# Mutating a minibinder against a RelE-family toxin

The target was the RelE-family toxin component of a bacterial toxin-antitoxin system.

Target sequence: MASDYELVEYADPEGRPFWELTTSPENSQFQKMMSDPKTKFTARKMINQISKIYDYGLKDVTGTSKLRCIEPKIGLYELKGFDGVNREMVYAICQGVDKIVLLFWFKGHQGSGNISKEIKRAKQLAVIAKQLLGS

Starting minibinder sequence: MRRDREERRREQRRLYRRAKRFAEANGLSPSDIFLRRPRPDEPPRAGIVDGNRIYEIDDEAIRRIRRAR

Folding the sequences together gives this model.
Amino acid sequence: MASDYELVEYADPEGRPFWELTTSPENSQFQKMMSDPKTKFTARKMINQISKIYDYGLKDVTGTSKLRCIEPKIGLYELKGFDGVNREMVYAICQGVDKIVLLFWFKGHQGSGNISKEIKRAKQLAVIAKQLLGS
Amino acid sequence: MRRDREERRREQRRLYRRAKRFAEANGLSPSDIFLRRPRPDEPPRAGIVDGNRIYEIDDEAIRRIRRAR
Repeated sequence: MASDYELVEYADPEGRPFWELTTSPENSQFQKMMSDPKTKFTARKMINQISKIYDYGLKDVTGTSKLRCIEPKIGLYELKGFDGVNREMVYAICQGVDKIVLLFWFKGHQGSGNISKEIKRAKQLAVIAKQLLGS
Repeated sequence: MRRDREERRREQRRLYRRAKRFAEANGLSPSDIFLRRPRPDEPPRAGIVDGNRIYEIDDEAIRRIRRAR
């Protein structure tokens, strides 16, 4: 299944790159979020958060209510959005400001206290993303 | 390598600005724009959201539409 993934390049309004890990252009979660009125504002806020990482550095943005470090050894981060009803969660790899890869998106808040399926999946996808990014 | 990266950034920023002006001129929200590069060796395209549809256009298409007007 690792061979089924690819990185699709995006850019913020200043032309600075970020990537999405996806299996095909038709399965892009980022584009689905942008085309759905329920999630498009959250997707724009995530682009803004990426721009802030570029503007201020990862250290100054981390620890806010919108960006949290999940696993520093592998550079795994959690970007959060709120659409008024549901939390939108995106796990990403951030290895410096110019190596930001969105791994996957899901709705809802995972409970505390247990290793969640989403974090386990994010760690698995992070390995794939790093392989593709480092090539 | 740095020249290529900066050229890519300038290209993408120009496309974003043109796509924003195009959206405004056509009654679309300029905040509904994202940039995507389908392949690393291809020019970027602007995705413009219009309701539940996305139109992807490149810089050449935007320039042609402006000339035809």

Nothing was measured: every structure and every effect on binding was predicted by a model.

Variant 1. Mutating the binder's tyrosine 16 to asparagine and isoleucine 54 to serine was predicted to make it bind worse. In the starting design, Tyr16 in the first helix lay against target Pro13, and Ile54 in the third strand against target Ser35. Smaller, polar side chains may have given up that packing, but the variant could not be placed reliably on the target. The starting design remained the parent, the best design so far and the base for the next mutations.

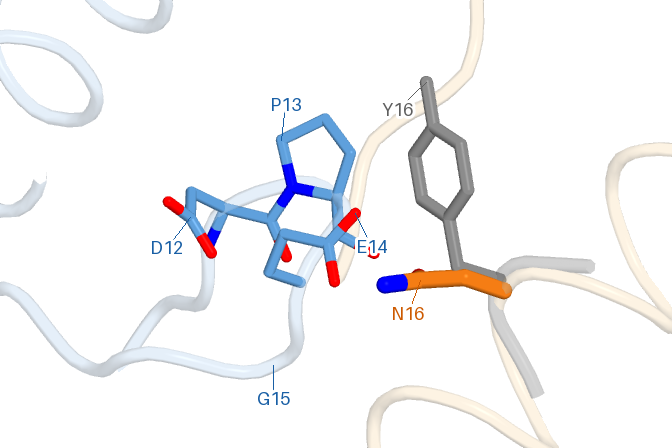
Tyrosine 16 to asparagine, overlaid on the parent's pose, with the old side chain in gray, the new one in orange and target Asp12, Pro13, Glu14 and Gly15 in blue. These views use one predicted model apiece and draw its polar contacts as dashes; the description keeps to bonds found in a majority of the models.

Variant 2. When arginine 13 to serine and aspartate 32 to glutamine were put into the binder, predicted affinity fell. Arg13, on the helix, had formed a salt bridge with target Glu14, while Asp32, in a loop, had paired with target Lys40 and Arg44. Neutral replacements cannot supply that attraction between opposite charges, which may explain the loss. No dependable complex emerged, and the parent was kept.

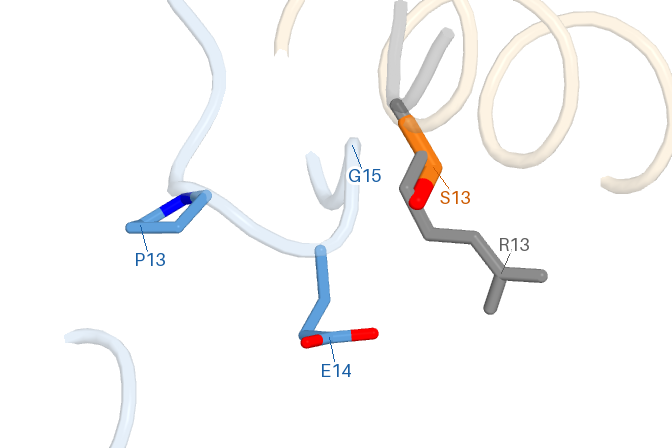
Arginine 13 to serine, overlaid on the parent's pose beside target Pro13, Glu14 and Gly15.

Variant 3. The variant with arginine 8 to isoleucine and arginine 37 to tyrosine was set against the parent, and its modelled binding was inferior. Both arginines had formed salt bridges with target Glu9, one from the helix and one from the first strand, where Arg37 also bonded to it backbone to backbone. The new arrangement was uncertain, but the glutamate had probably been left without a positive partner. Neither mutation was kept.

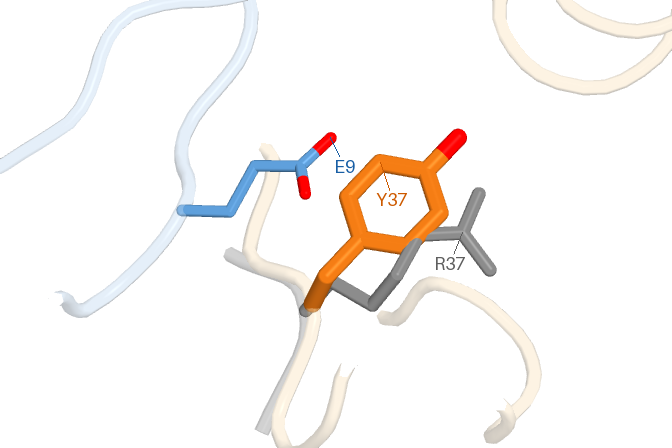
Arginine 37 to tyrosine, shown with target Glu9.

Variant 4. With the parent as the baseline, arginine 5 to asparagine and tyrosine 16 to isoleucine lowered computed affinity, and both were dropped. Of these helix residues, Arg5 had made no stable contact, so suspicion fell on the loss of Tyr16 from target Pro13. Aromatic rings stack well on proline, and branched isoleucine offers no such flat face. Without a reliable model of the complex, this remained an inference.

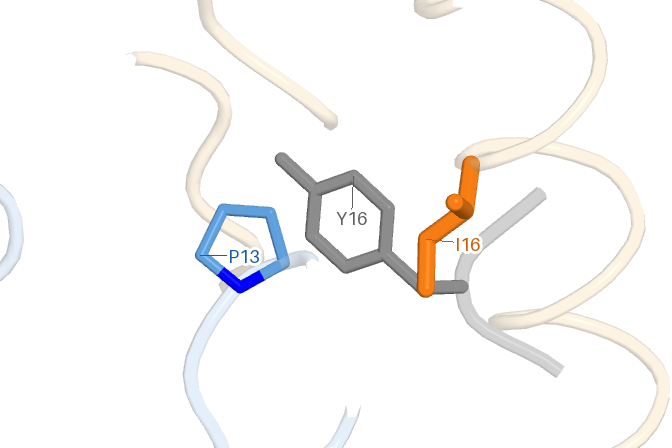
Tyrosine 16 to isoleucine, next to target Pro13.

Variant 5. Glutamine 12 to valine with phenylalanine 34 to serine seemed to hurt predicted binding. On the helix, Gln12 had rested on target Ala11 and Gly15 and hydrogen-bonded to the latter's backbone. On the first strand, Phe34 had covered a largely hydrophobic patch of target Tyr10, Phe30, Gln31 and Met34. Valine's side chain cannot hydrogen-bond, and serine was probably too small and polar for the patch. The variant had no clear placement and was discarded.

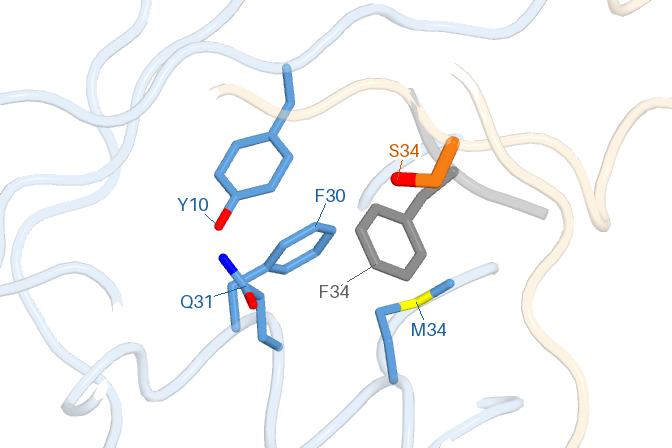
Phenylalanine 34 to serine, among target Tyr10, Phe30, Gln31 and Met34.

Variant 6. Aspartate 32 to tyrosine and leucine 35 to glutamate made the design bind worse in the prediction, with no trustworthy pose. The first removed the negative charge facing target Lys40 and Arg44. The second put a charge on the first strand, where Leu35 had packed against target Ala11 and paired with its backbone. Either could have been costly, and the parent stood.

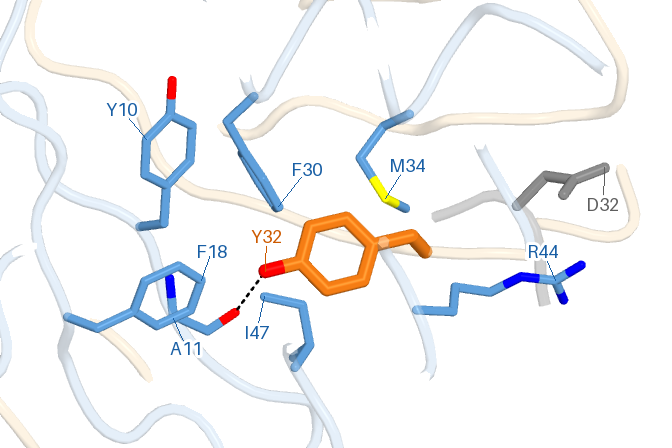
Aspartate 32 to tyrosine, with target residues including Tyr10, Phe30, Met34 and Arg44.

Variant 7. When glutamine 12 to methionine and glycine 51 to leucine were introduced, expected affinity fell. Methionine could not reproduce the hydrogen bond from Gln12 to target Gly15. Gly51 had only grazed target Ser35, but glycine often lets a loop turn in ways that leucine resists, so the binder's own shape may have suffered. The complex was too uncertain to distinguish these explanations, and both mutations were left behind.

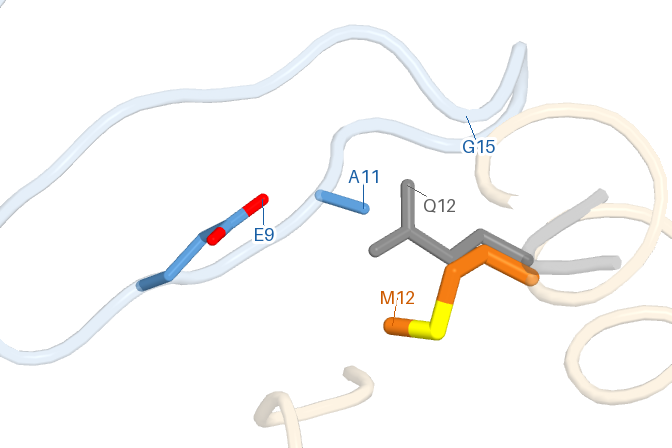
Glutamine 12 to methionine, near target Glu9, Ala11 and Gly15.

Variant 8. Compared with the parent, the variant carrying arginine 9 to isoleucine and isoleucine 62 to valine had superior predicted binding. Arg9, on the helix, had hydrogen-bonded to the backbone of target Glu14 and lain against target Gly15 and Arg16, bringing like charges together. Ile9 instead touched target Gly15 and Pro17, while binder Arg13 took up a bond to the Glu14 backbone. Relief of repulsion plausibly outweighed the packing lost by binder Phe34 on target Tyr10 and Phe30, and by binder Arg36 on target Val8. Position 62, in the fourth strand, made no lasting contact either way, though an indirect contribution could not be excluded. This variant became the parent.

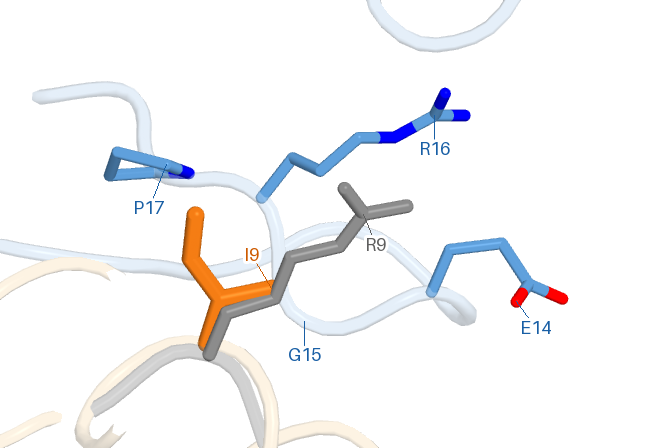
Arginine 9 to isoleucine, alongside target Glu14, Gly15, Arg16 and Pro17.

Variant 9. Against this new baseline, aspartate 32 to glutamate and isoleucine 33 to phenylalanine lowered modelled affinity sharply. In this loop, Asp32 had packed and formed a salt bridge with target Lys40, and Ile33 had just brushed target Met34. The charge was conserved, so glutamate's extra length or phenylalanine's bulk may have been the problem. No reliable pose was available to settle it, and neither mutation was kept.

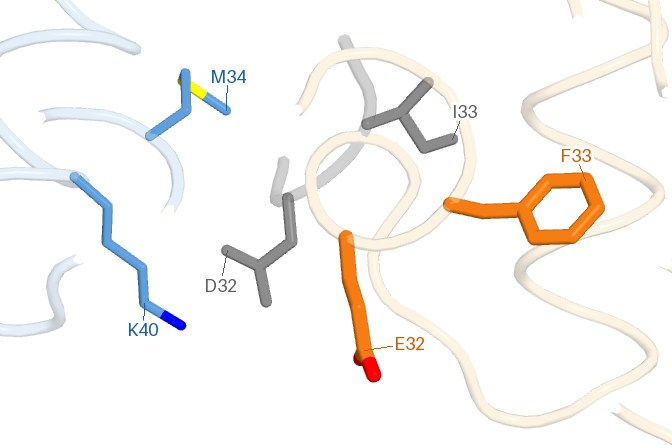
Aspartate 32 to glutamate and isoleucine 33 to phenylalanine, overlaid on the parent's pose near target Met34 and Lys40.

Variant 10. Arginine 5 to alanine with isoleucine 9 to arginine seemed to hurt predicted binding badly. Binder Arg5 had made only glancing contact with target Pro17 and Asp98, while Ile9 had sat on target Gly15 and Pro17. Restoring Arg9 probably revived the repulsion with target Arg16, and removing a positive charge near Asp98 may have added to the cost. The new contacts could not be established, and the parent was retained.

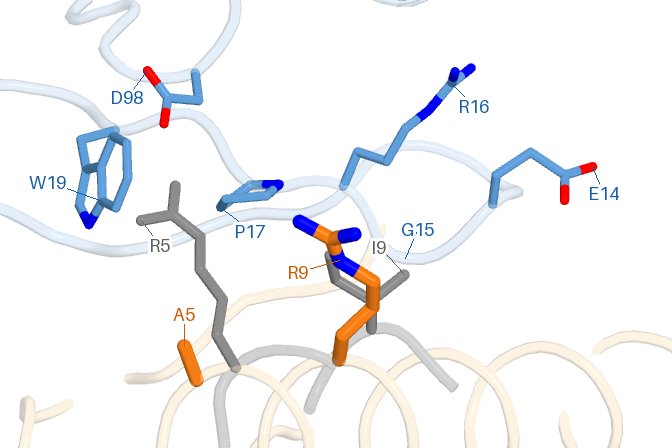
Isoleucine 9 to arginine and arginine 5 to alanine, with target residues including Gly15, Arg16, Pro17 and Asp98.

Variant 11. Glutamine 12 to phenylalanine and serine 31 to alanine were predicted to make the design bind far better. Phe12 gave up the hydrogen bond to target Gly15 but kept the packing on Ala11 and Gly15 and extended it to target Glu9. In the loop, Ala31 lay against target Arg44 as serine had, and added a hydrogen bond through its own backbone. Binder Pro38 and Arg39 also reached target Pro25, and Arg39 formed a salt bridge with target Glu26, although binder Arg13 lost its packing on target Glu14. A broad ring and a better-seated loop may both have helped. Both mutations passed into the new parent.

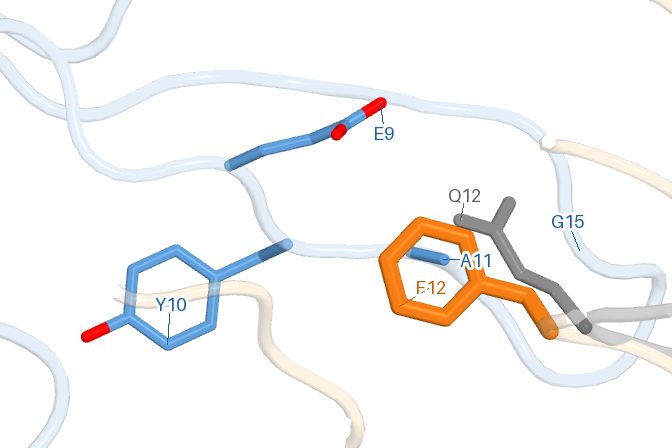
Glutamine 12 to phenylalanine, shown with target Glu9, Tyr10, Ala11 and Gly15.

Variant 12. When phenylalanine 34 to leucine and isoleucine 54 to threonine went into the binder, computed affinity rose. The parent's Phe34 had touched target Gln31 and Met34, whereas Leu34 reached Tyr10 and Phe30 as well, suggesting that a smaller hydrophobic side chain settled into the patch more easily. Thr54 lost only a marginal contact with target Ser35, though its effect was not tested alone. Elsewhere, the packing on target Pro25 and a hydrogen bond from binder Arg36 to target Gln31 disappeared, while binder Arg13 and Asp32 regained packing on target Glu14 and Lys40, respectively. This variant became the parent.

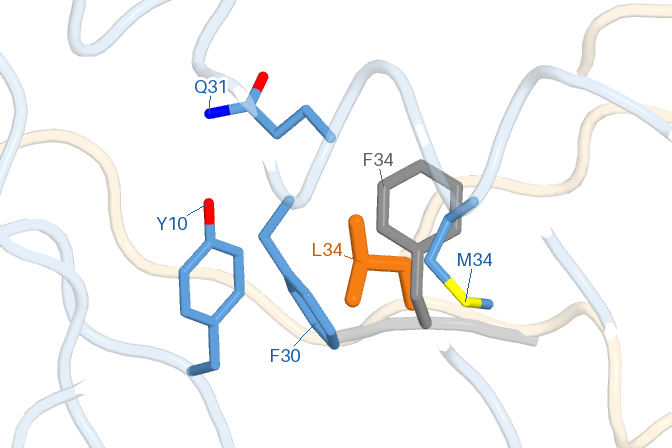
Phenylalanine 34 to leucine, among target Tyr10, Phe30, Gln31 and Met34.

Variant 13. The variant with arginine 21 to alanine and proline 38 to leucine was inferior to the parent in predicted binding and was set aside. Helix position 21 had no persistent contact in either form. In its loop, Pro38 had skimmed target Val8 and Glu26, whereas Leu38 packed against target Pro25, and binder Arg36 regained its bond to target Gln31. These gains did not explain the decline, which perhaps reflected the loss of proline's rigidity.

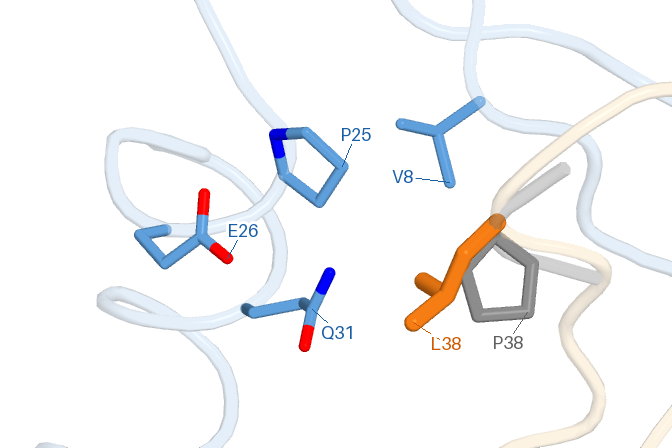
Proline 38 to leucine, near target Val8, Pro25, Glu26 and Gln31.

Variant 14. Relative to the parent, phenylalanine 12 to histidine and valine 49 to isoleucine lowered expected affinity. His12 recovered the hydrogen bond to target Gly15 but lost the packing on target Glu9, hinting that coverage mattered more here than that bond. On the second strand, Ile49 traded valine's contact with target Ser35 for a backbone hydrogen bond to target Lys40. Binder Ile9 gained contact with target Arg16, and binder Leu34 slipped off target Gln31. Either mutation could have been responsible, and both were dropped.

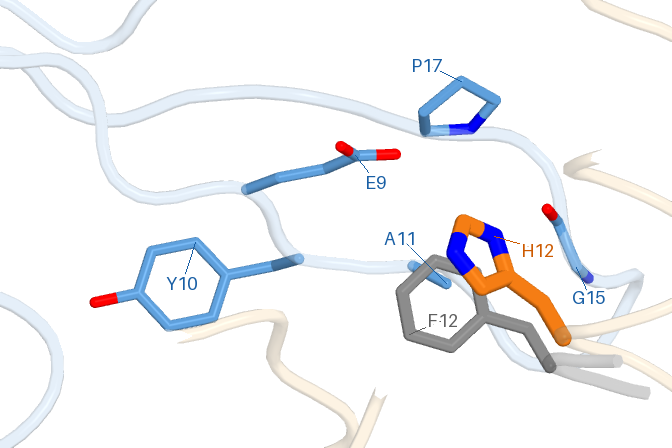
Phenylalanine 12 to histidine, with target Glu9, Tyr10, Ala11, Gly15 and Pro17.

Variant 15. Leucine 35 to tyrosine with arginine 37 to glutamate seemed to hurt modelled binding severely, leaving no credible pose. Leu35 and Arg37 had tied the binder's first strand to target Ala11 and Glu9 through backbone hydrogen bonds. Glutamate would turn the salt bridge with Glu9 into a repulsion, and bulky tyrosine may have disturbed the strand pairing further. The parent was unchanged.

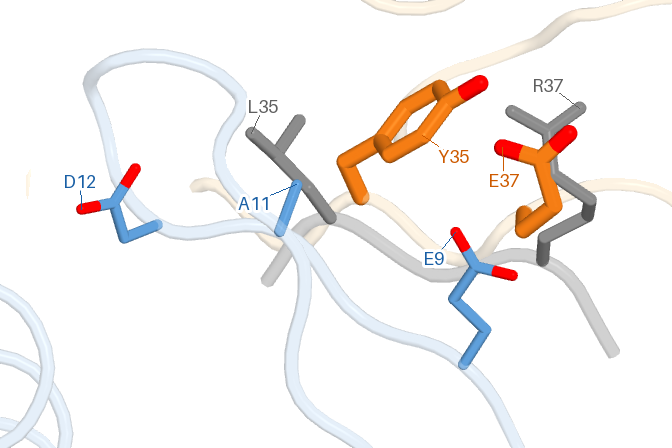
Leucine 35 to tyrosine and arginine 37 to glutamate, beside target Glu9, Ala11 and Asp12.

Variant 16. Alanine 25 to glutamate and leucine 28 to methionine left predicted binding about the same. Neither helix position 25 nor loop position 28 engaged the target consistently, before or after, which probably explains the tolerance. With nothing gained, the parent stayed.

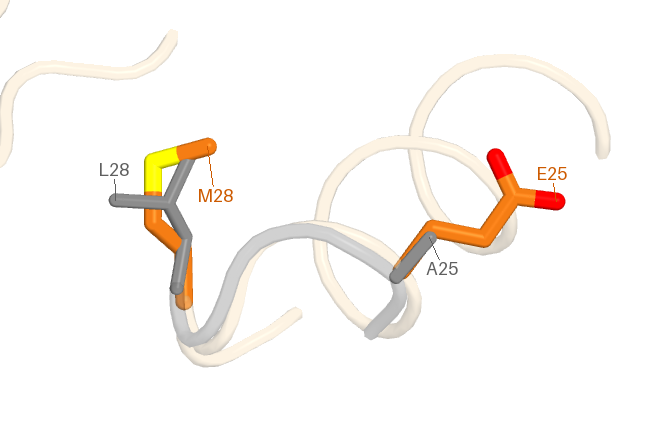
Alanine 25 to glutamate and leucine 28 to methionine, with no target residue close enough to draw.

Variant 17. When isoleucine 9 to arginine and leucine 34 to tyrosine were introduced, predicted affinity fell. Where Ile9 had simply touched target Gly15, Arg9 again approached target Arg16 and bonded to the backbone of target Glu14, a bond that binder Arg13 lost. Binder Arg5 also came near the like-charged target Lys99. Tyr34 hydrogen-bonded to target Gln31 but no longer reached Tyr10 or Phe30. The new hydrogen bonds apparently did not repay the repulsion and reduced packing, and the variant was discarded.

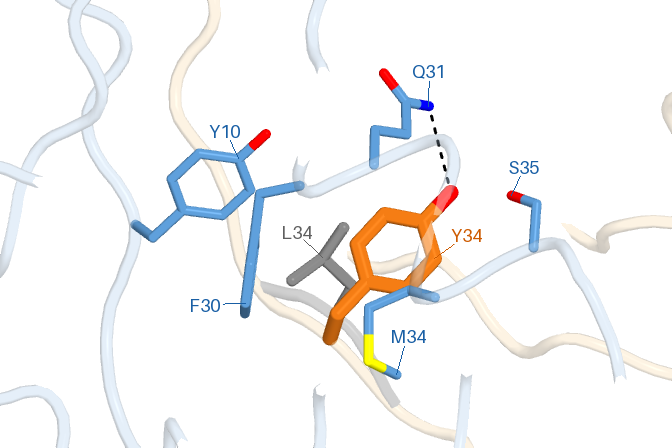
Leucine 34 to tyrosine, among target Tyr10, Phe30, Gln31, Met34 and Ser35.

The best design overall was variant 12, which carried Ile9, Phe12, Ala31, Leu34, Thr54 and Val62. It was predicted to bind far better than the starting design, with a confidently modelled interface.

Final sequence: MRRDREERIREFRRLYRRAKRFAEANGLSPADILLRRPRPDEPPRAGIVDGNRTYEIDDEAVRRIRRAR

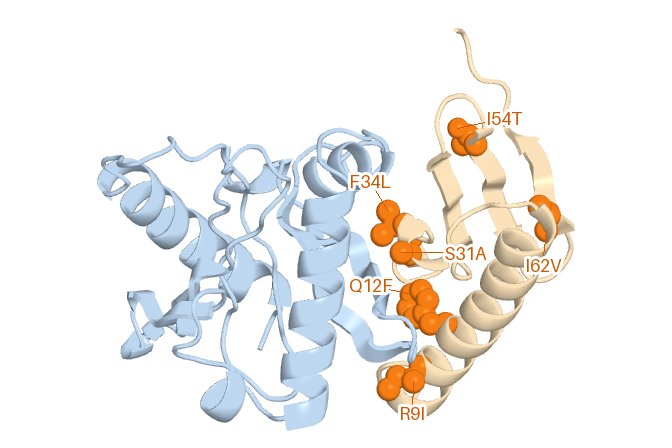
The final complex, with the target in pale blue, the binder in pale orange and the side chains that differ from the start as orange spheres.

The predictions favored a binder whose first strand paired with the target's backbone, with Leu35 against target Ala11 and a positive Arg37 at target Glu9. Beside them, position 34 did best with a medium-sized hydrophobic side chain on target Tyr10, Phe30, Gln31 and Met34. On the binder's helix, they favored a nonpolar residue at 9, phenylalanine at 12 across target Glu9, Ala11 and Gly15, tyrosine at 16 on target Pro13, and arginines at 8 and 13 facing target Glu9 and Glu14. In the loop, they favored a small Ala31 against target Arg44 and a short, acidic Asp32 meeting target Lys40 and Arg44.

Because mutations came in pairs, each single-position preference was an inference. Taken together, the predictions argued against putting a positive charge beside target Arg16, removing or reversing the salt bridges, and placing polar side chains at binder positions 12 or 34, even when they offered a hydrogen bond.